Client: The target is a putative low-complexity protein from Allocoleopsis, perhaps one domain of it. The binder is a nanobody of 120 residues. Both are numbered straight along the chains shown, so the nanobody numbers follow no antibody scheme.
Target sequence: MKTKKAMKTSELLSRYAVGQRDFRGANLMGAQLKKVNLSYADFSGADLRGANLTSANLSYANLQEATLTGANLTEANLTKVNLTQTHIHEANFSRANLRGAIMPDGVIQT
Starting nanobody: QVQLQESGGGLVQPGGSLRLSCAASGSTSGLFRMGWYRQDPGKGRELVALIYYPGIINYAGSVKGRFTISRDNAKNTVYLEMSSLKPEDTAVYYCNAKVSRGSGSFEDFWGQGTQVTVSS

Predicted complex (target, then binder):
Amino acid sequence: MKTKKAMKTSELLSRYAVGQRDFRGANLMGAQLKKVNLSYADFSGADLRGANLTSANLSYANLQEATLTGANLTEANLTKVNLTQTHIHEANFSRANLRGAIMPDGVIQT
Amino acid sequence: QVQLQESGGGLVQPGGSLRLSCAASGSTSGLFRMGWYRQDPGKGRELVALIYYPGIINYAGSVKGRFTISRDNAKNTVYLEMSSLKPEDTAVYYCNAKVSRGSGSFEDFWGQGTQVTVSS
């Protein structure tokens, strides 16, 4: 993952817009994704360290085993997101909506 | 590896308040979350409140709005402020710490429990 070529934000959004949802293992370190819609996307195993996901819609997304260290998820929609085994250390979840999310340890957020 | 020191339980009248605390010591690297469960005699432990390392908080529906969990990261200590206590809150309250062991596995550590009794 750390040696994988970075995926540009424009590439991610173009692929999402044409219906692609499989972004497993994507290198999105430092990506600028403020207010983007990425609901239902599969980011399992993705590197999202330091990504700006402020106010992004990630509802129903799969982030299983992703790395969110240092990511900014302020005000993000994370309803029903799968965070199983996600590395959330130092991520900012201020005012994010986590209702129904599966937390890294498997507990359902209420 | 991880030792949990609980305090703050006791007897209180309905509507009263208590503050529980739990300090973690020992091998606290990898500490993922802390919080409280409670147990009535003859039943399993019920989630009360959890706080995850980045500050994400989860409350059981039955205590939401009445209990507040907080954390002092410098001391690896969590606090449970309990207000508007009801007789149904009577239970043994157990501090829990969950430590990440890598590869998606976790290890749970438990305190010895502290009795909270709410009686008229």
How does the starting design sit on the target?

Consultant: All three CDRs touch a patch near the target's C-terminal end, made of strand residues M103, V107, I108 and Q109 and nearby loops. In CDR1, the binder's F32 packs on the target's P104 and D105, while R33 forms a salt bridge with D105. In CDR2, L50 lies against V107, I56 sits among F93, L98 and M103, and P54 touches I88 and F93. Y52 packs on M103 and D105 and hydrogen-bonds to D105, and Y53 rests on H89. The N58 side chain hydrogen-bonds to T110 and to the backbone of I108 and T110, and packs on Q109. I57 and Y59 use their own backbones to bond Q109 and T110. K64, in the framework, reaches the T110 backbone. In CDR3, K98 packs on D105, and F106 covers P104 and D105. All of this, shapes and binding effects alike, is computed: plausible, but prediction and not measurement.

Client: The first round is K98R, in CDR3. One positive side chain replaces another, facing D105. What happens?

Consultant: Computed binding goes up, and K98R joins the incumbent. K98 only packs on D105; R98 packs there and also forms a salt bridge with it. Y52 loses its packing on D105 along the way. A likely reason is that arginine's broader charged group pairs more readily with the acidic D105.

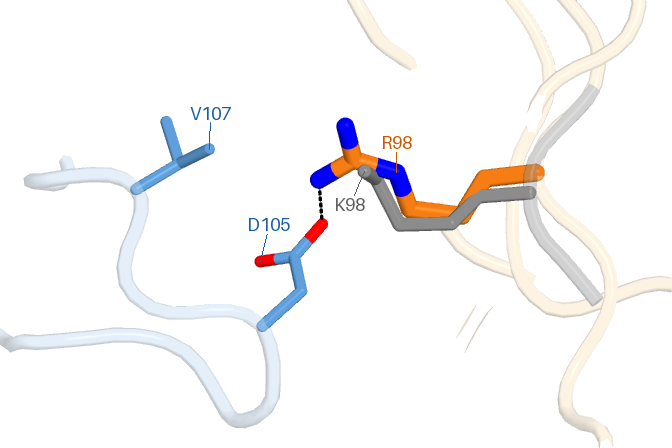
K98R in close-up, with the old side chain in gray, the new one in orange and the target's D105 and V107 in blue. Each close-up shows one of several predicted models, with close polar atoms joined by dashes; the text follows the consensus of the predictions, so the two can differ.

Client: Next is R33Y, in CDR1. It swaps a charged side chain for a neutral aromatic one, again beside D105. How does it fare?

Consultant: It is predicted to be severely damaging, so the incumbent stays. R33 has a salt bridge with D105. With Y33 the model no longer settles on a trustworthy placement, so there are no new contacts to read. The loss of a positive charge next to D105 probably matters, since tyrosine is neutral.

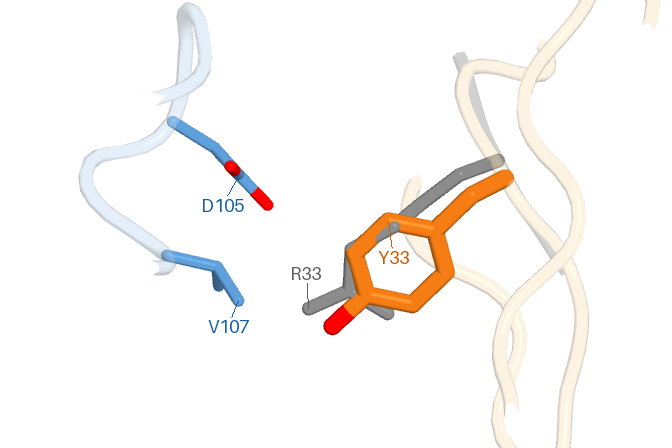
R33Y in close-up, with the target's D105 and V107.

Client: The neighbouring CDR1 position comes next, with F32G. What does the model make of glycine there?

Consultant: The modelled interaction gets weaker, and the incumbent is unchanged. F32 packs on P104 and D105, while G32 holds no lasting contact. Y52 regains packing on D105, but R98 loses its salt bridge to that same residue. Glycine has no side chain to cover the surface, which presumably accounts for part of the drop.

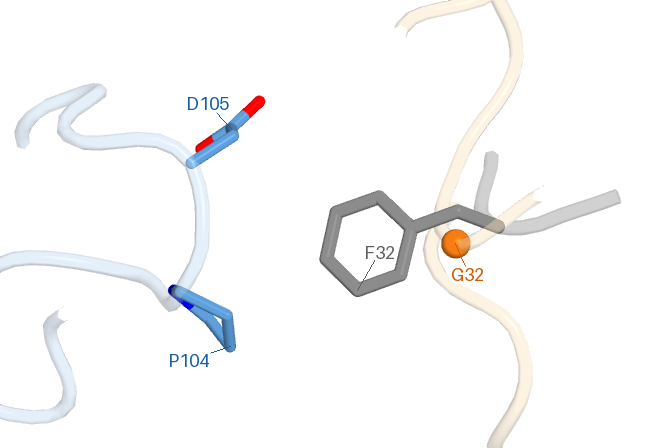
F32G in close-up, with the target's P104 and D105.

Client: This round makes three changes at once: Y52G/I57S in CDR2 and G104S in CDR3. Do they work together?

Consultant: No, computed binding drops sharply and the set is discarded. In the incumbent, Y52 packs on M103, I57 gives a backbone hydrogen bond to Q109, and G104 makes only slight contact with Q85. The variant has no reliable pose, so none of the replacements can be assessed by contact. Losing the large Y52 side chain may contribute, but the round can't separate the three.

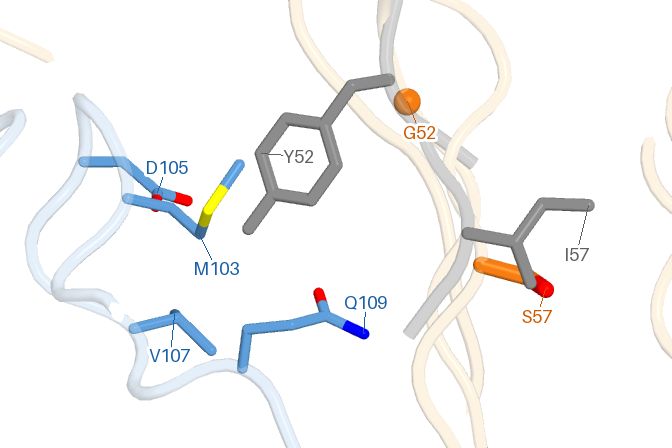
Y52G and I57S in close-up, with the target's M103, D105, V107 and Q109.

Client: Now S100R, in CDR3. S100 has no steady contact with the target, and the change puts a long, charged side chain there. Is that useful?

Consultant: It is predicted to be advantageous, and S100R is carried forward. R100 hydrogen-bonds to the Q85 side chain and to the backbone of Q85 and T86, and it packs on Q85 and H87. F32 also picks up packing on I88. Arginine's length and several polar groups plausibly let it use a loop that serine doesn't reach.

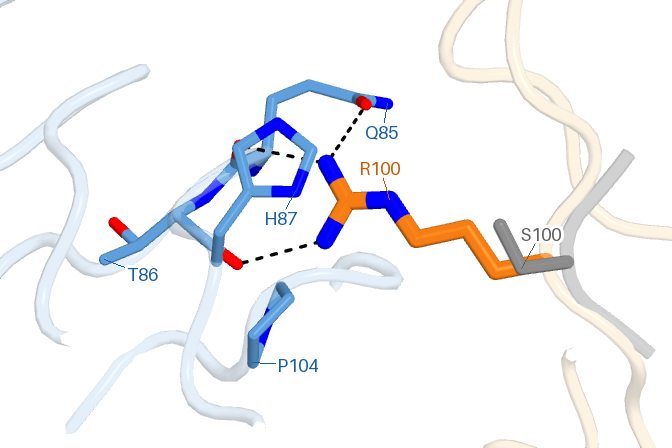
S100R in close-up, with the target's Q85, T86, H87 and P104.

Client: Back in CDR2, the change is I56Y. Would a larger aromatic suit the pocket around F93, L98 and M103?

Consultant: Apparently not: the modelled interaction becomes much weaker, and the incumbent holds. I56 packs on all three of those target residues, but the Y56 version yields no dependable pose. Tyrosine is bulkier and more polar than isoleucine, so it may fit poorly among hydrophobic neighbours.

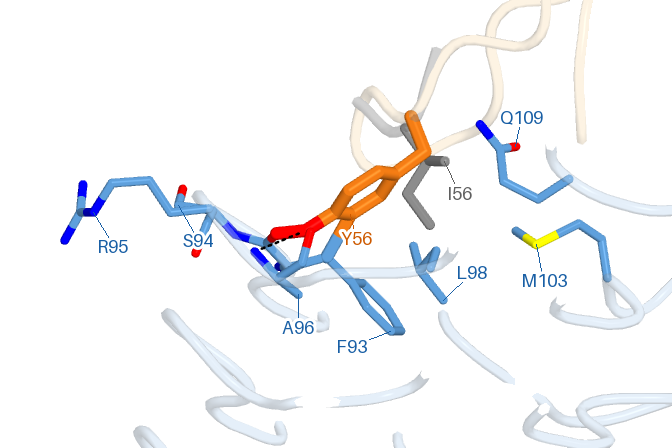
I56Y in close-up, with target residues F93 to A96, L98, M103 and Q109.

Client: R100D returns to the CDR3 position changed earlier, now with a short, negative side chain. What is the verdict?

Consultant: Computed binding falls a long way, and R100 stays. The arginine's bonds to Q85 and T86 and its packing on Q85 and H87 all vanish, and D100 makes no steady contact in their place. F32 loses I88, and the backbone hydrogen bond from G104 to Q85 goes too. Aspartate is probably too short to replace what arginine does here.

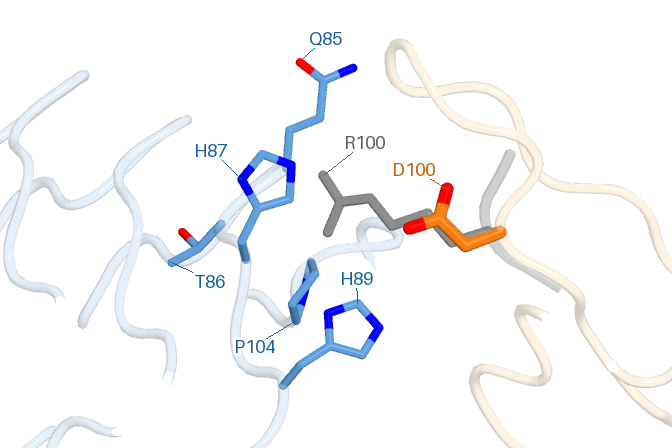
R100D in close-up, with the target's Q85, T86, H87, H89 and P104.

Client: N58A trims a polar CDR2 side chain at the edge strand. Can the design spare it?

Consultant: The change is predicted to be highly damaging, and it is dropped. N58 bonds to the backbone of I108 and T110 and to the T110 side chain, and packs on Q109. A58 keeps only a faint touch on Q109. Alanine has no polar group to make those bonds, which fits the result.

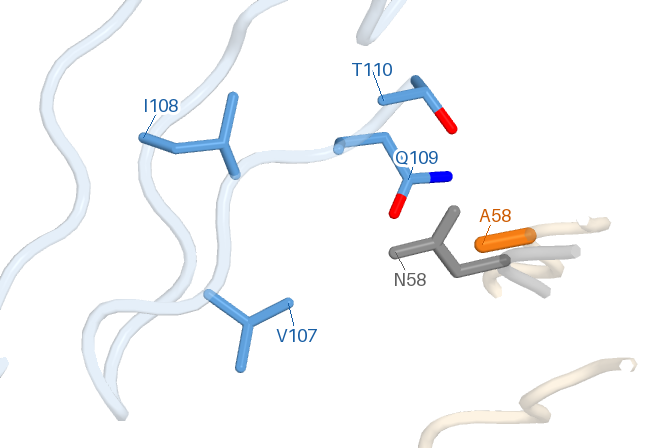
N58A in close-up, with the target's V107, I108, Q109 and T110.

Client: Three changes again: Y52F and Y59R in CDR2, with R98K in CDR3 restoring the original lysine. How does the set do?

Consultant: Computed binding goes down, and the incumbent keeps its place. F52 packs on M103 as Y52 does and adds V107, and R59 keeps the backbone bond to T110. K98 still packs on D105 but gives up the salt bridge. That loss is the clearest change in contacts, and it agrees with the K98R round, though the three effects can't be untangled.

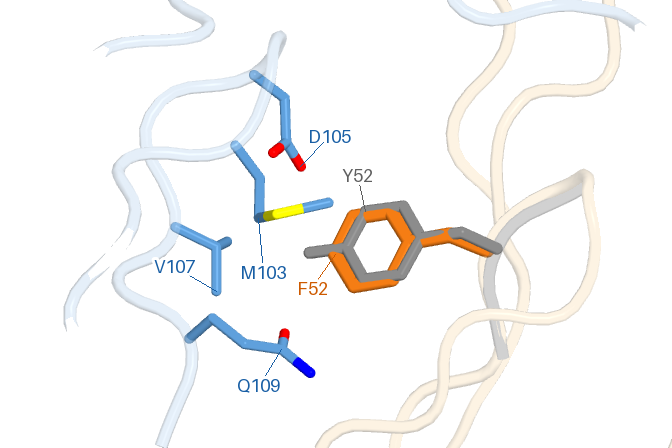
Y52F in close-up, with the target's M103, D105, V107 and Q109.

Client: This round is Y52L/N58T/R98N: two smaller side chains in CDR2 and a neutral one in CDR3. Is that tolerated?

Consultant: No, the modelled interaction weakens and the set isn't adopted. L52 only grazes I88 and M103, where Y52 packs on M103. T58 keeps one hydrogen bond, to Q109, in place of the network to I108 and T110. N98 has little contact with D105 and no salt bridge. Y53 gains a bond to the I88 backbone, but P54 loses I88 and F93, and Y59 loses its backbone bond to T110. Less contact overall fits the drop, but no single change can be blamed.

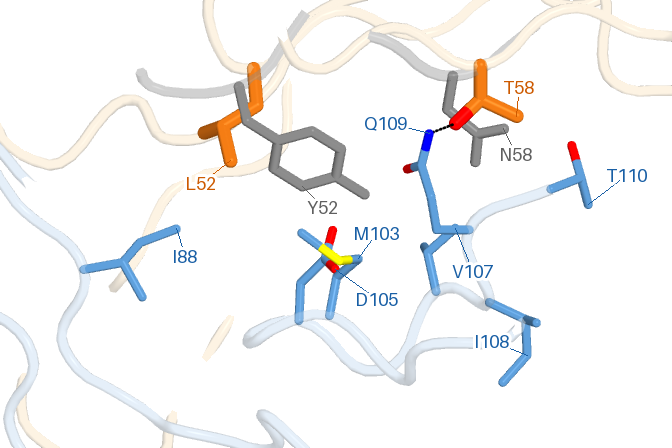
N58T and Y52L in close-up, with the target's I88, M103, D105 and V107 to T110.

Client: Next, F32K/R33Y in CDR1 with N58L in CDR2. What is predicted for that trio?

Consultant: A heavy loss of computed binding, so nothing changes in the incumbent. Before the edit, F32 packs on I88, P104 and D105, R33 pairs with D105, and N58 holds I108 and T110. The variant can't be placed with confidence. R33Y is strongly damaging by itself in an earlier round, so it may account for much of this, but the shares of F32K and N58L stay unknown.

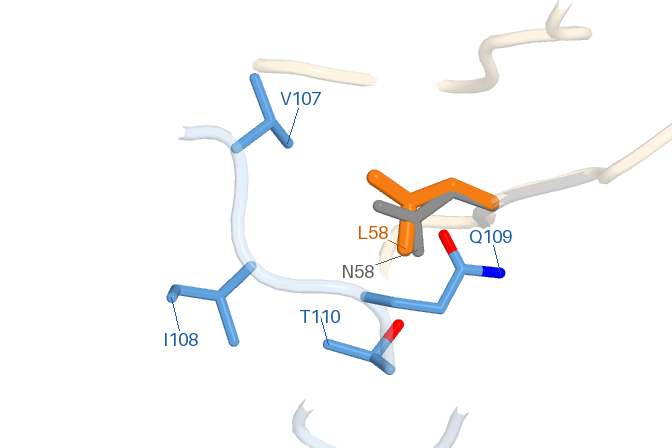
N58L laid onto the earlier design's pose, with the target's V107, I108, Q109 and T110.

Client: N58M now tests a long, mostly hydrophobic side chain at that CDR2 position. Does packing make up for polarity?

Consultant: Not according to the model: computed binding goes down and N58 remains. M58 packs on V107 and Q109, so it does find a surface, but the side-chain bonds to I108 and T110 are gone. Y59's backbone bond to T110 disappears as well. Methionine is a poor hydrogen-bonding partner, which likely explains the shortfall.

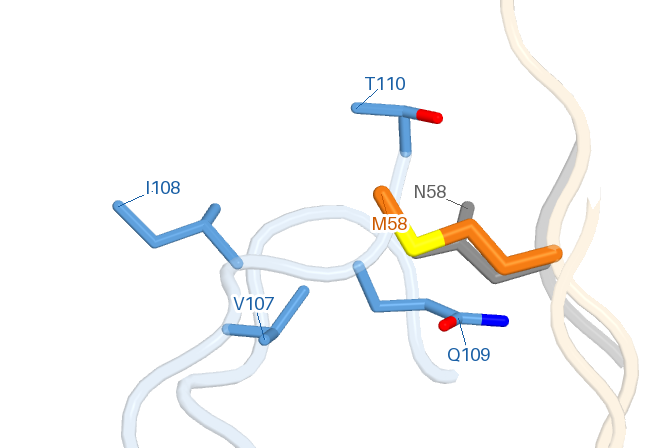
N58M in close-up, with the target's V107, I108, Q109 and T110.

Client: Y53T is also in CDR2. In the incumbent, Y53 no longer has a steady contact with the target. Does the change matter?

Consultant: It is predicted to be advantageous, and T53 enters the incumbent. The contacts offer no explanation, because neither Y53 nor T53 holds the target steadily. The gain is best treated as unexplained.

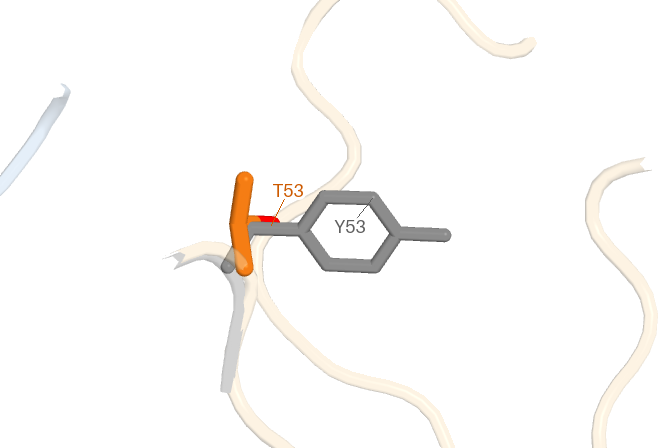
Y53T in close-up, with no target residue near enough to be drawn.

Client: The next three changes are T28I and F32L in CDR1 and G102S in CDR3. Of these positions, only 32 touches the target. What comes of them?

Consultant: The modelled interaction gets stronger, and all three are carried forward. L32 keeps its packing on P104 and D105 but gives up I88. I28 and S102 make no steady contact, just like the residues they replace. Elsewhere, Y52 regains a hydrogen bond to D105 and F106 adds packing on Q85. Those gains may help, but which change brings them about can't be told.

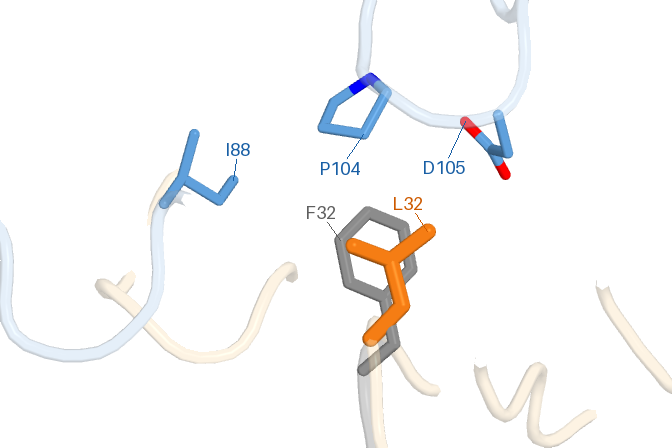
F32L in close-up, with the target's I88, P104 and D105.

Client: Against that incumbent comes L32M/Y52R/N58Y, one change in CDR1 and two in CDR2. How does it score with the model?

Consultant: It is predicted to be severely damaging, and the incumbent stands. L32 packs on P104 and D105, Y52 packs on I88 and M103 and bonds to D105, and N58 carries its usual network. No trustworthy pose emerges for the variant. Replacing N58 is costly in both single-change rounds, so N58Y is a plausible contributor, but M32 and R52 can't be judged separately.

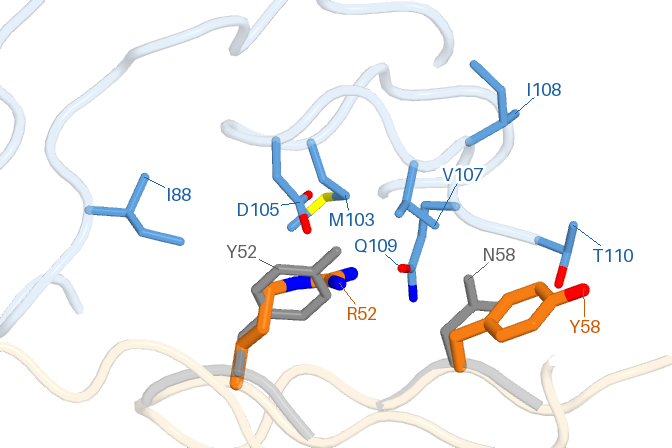
Y52R and N58Y laid onto the earlier design's pose, with the target's I88, M103, D105 and V107 to T110.

Client: L50F, in CDR2, enlarges the side chain that packs on V107. Does more surface help?

Consultant: Computed binding drops steeply, so L50 stays. F50 only skims V107. N58 is disturbed too: it gains a bond to Q109 but loses its packing there and its bonds to the backbone of I108 and T110. The larger, rigid aromatic ring may simply be too big for this spot.

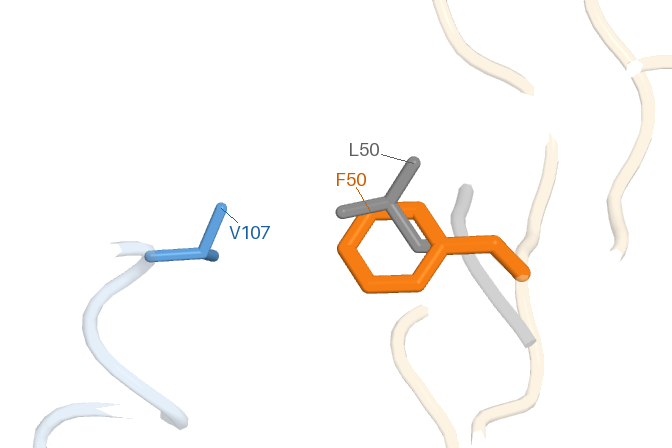
L50F in close-up, with the target's V107.

Client: F106A cuts back the large CDR3 aromatic. Can the rest of the loop cope?

Consultant: It can't, by this prediction; the modelled interaction is far weaker and the change is rejected. F106 packs on Q85, P104 and D105, whereas A106 has no steady contact. R98 loses its salt bridge to D105, R100 its bond to the Q85 side chain, and G104 its backbone bond to Q85. Alanine is too small to cover the same surface, and the neighbouring contacts seem to depend on that cover.

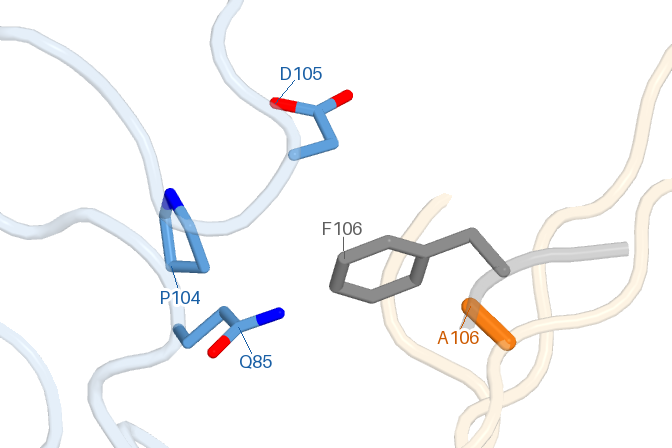
F106A in close-up, with the target's Q85, P104 and D105.

Client: Y52I is a single change at a CDR2 position seen so far only in combinations. What does it show?

Consultant: The change is predicted to be strongly damaging, and Y52 is kept. Y52 packs on I88 and M103 and hydrogen-bonds to D105; I52 keeps only M103. L50 loses V107, and P54 loses I88 and F93, while N58 gains a bond to Q109. Isoleucine has no hydroxyl to bond with D105, a probable part of the cost.

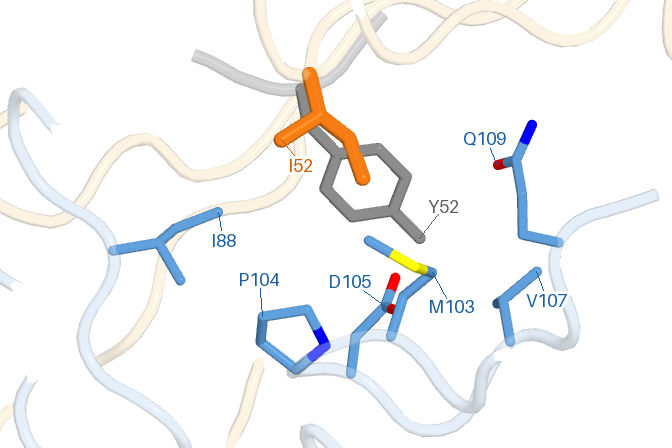
Y52I in close-up, with the target's I88, M103, P104, D105, V107 and Q109.

Client: Which design is best overall, then?

Consultant: The incumbent from the T28I/F32L/G102S round. It carries those changes with K98R, S100R and Y53T, and its computed binding is far above the starting design's.
Final nanobody: QVQLQESGGGLVQPGGSLRLSCAASGSISGLLRMGWYRQDPGKGRELVALIYTPGIINYAGSVKGRFTISRDNAKNTVYLEMSSLKPEDTAVYYCNARVRRSSGSFEDFWGQGTQVTVSS

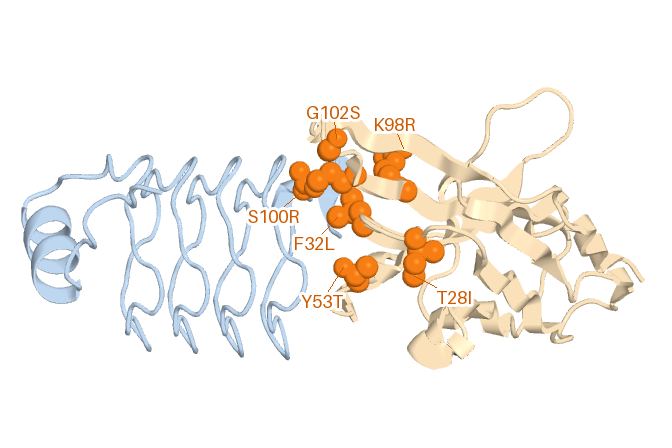
The whole final complex, with the target in pale blue, the binder in pale orange and the side chains that differ from the start as orange spheres.

Client: What does this target want from a binder?

Consultant: The predictions favor positive charge around the target's D105. Arginine at 33 and 98 supplies it, and lysine at 98 looks weaker, with asparagine there appearing only in a losing combination. They also favor a long arginine at 100 to hold the Q85–H87 loop; serine does less, and aspartate is to be avoided.

Beside those charges, the surface of P104 and D105 calls for hydrophobic cover. Phenylalanine at 106 shouldn't be cut to alanine. At 32, phenylalanine and leucine both serve and glycine doesn't, though leucine arrives alongside other changes.

In CDR2, the favored side chains are specific. Leucine at 50 and isoleucine at 56 suit the hydrophobic patches, and a bigger aromatic at either is predicted to hurt badly. Asparagine at 58 should stay, since its hydrogen bonds to I108 and T110 are not made up for by alanine or methionine. Tyrosine at 52 combines packing with a bond to D105. Isoleucine fails there alone, while glycine, phenylalanine, leucine and arginine fail only in company, so their own effects remain open.

Position 53 prefers threonine to tyrosine for reasons the contacts don't show, and the separate worth of I28 and S102 is unknown. The safest reading is to keep the charged and polar anchors, match hydrophobic size closely, and be wary of changing several anchors at once.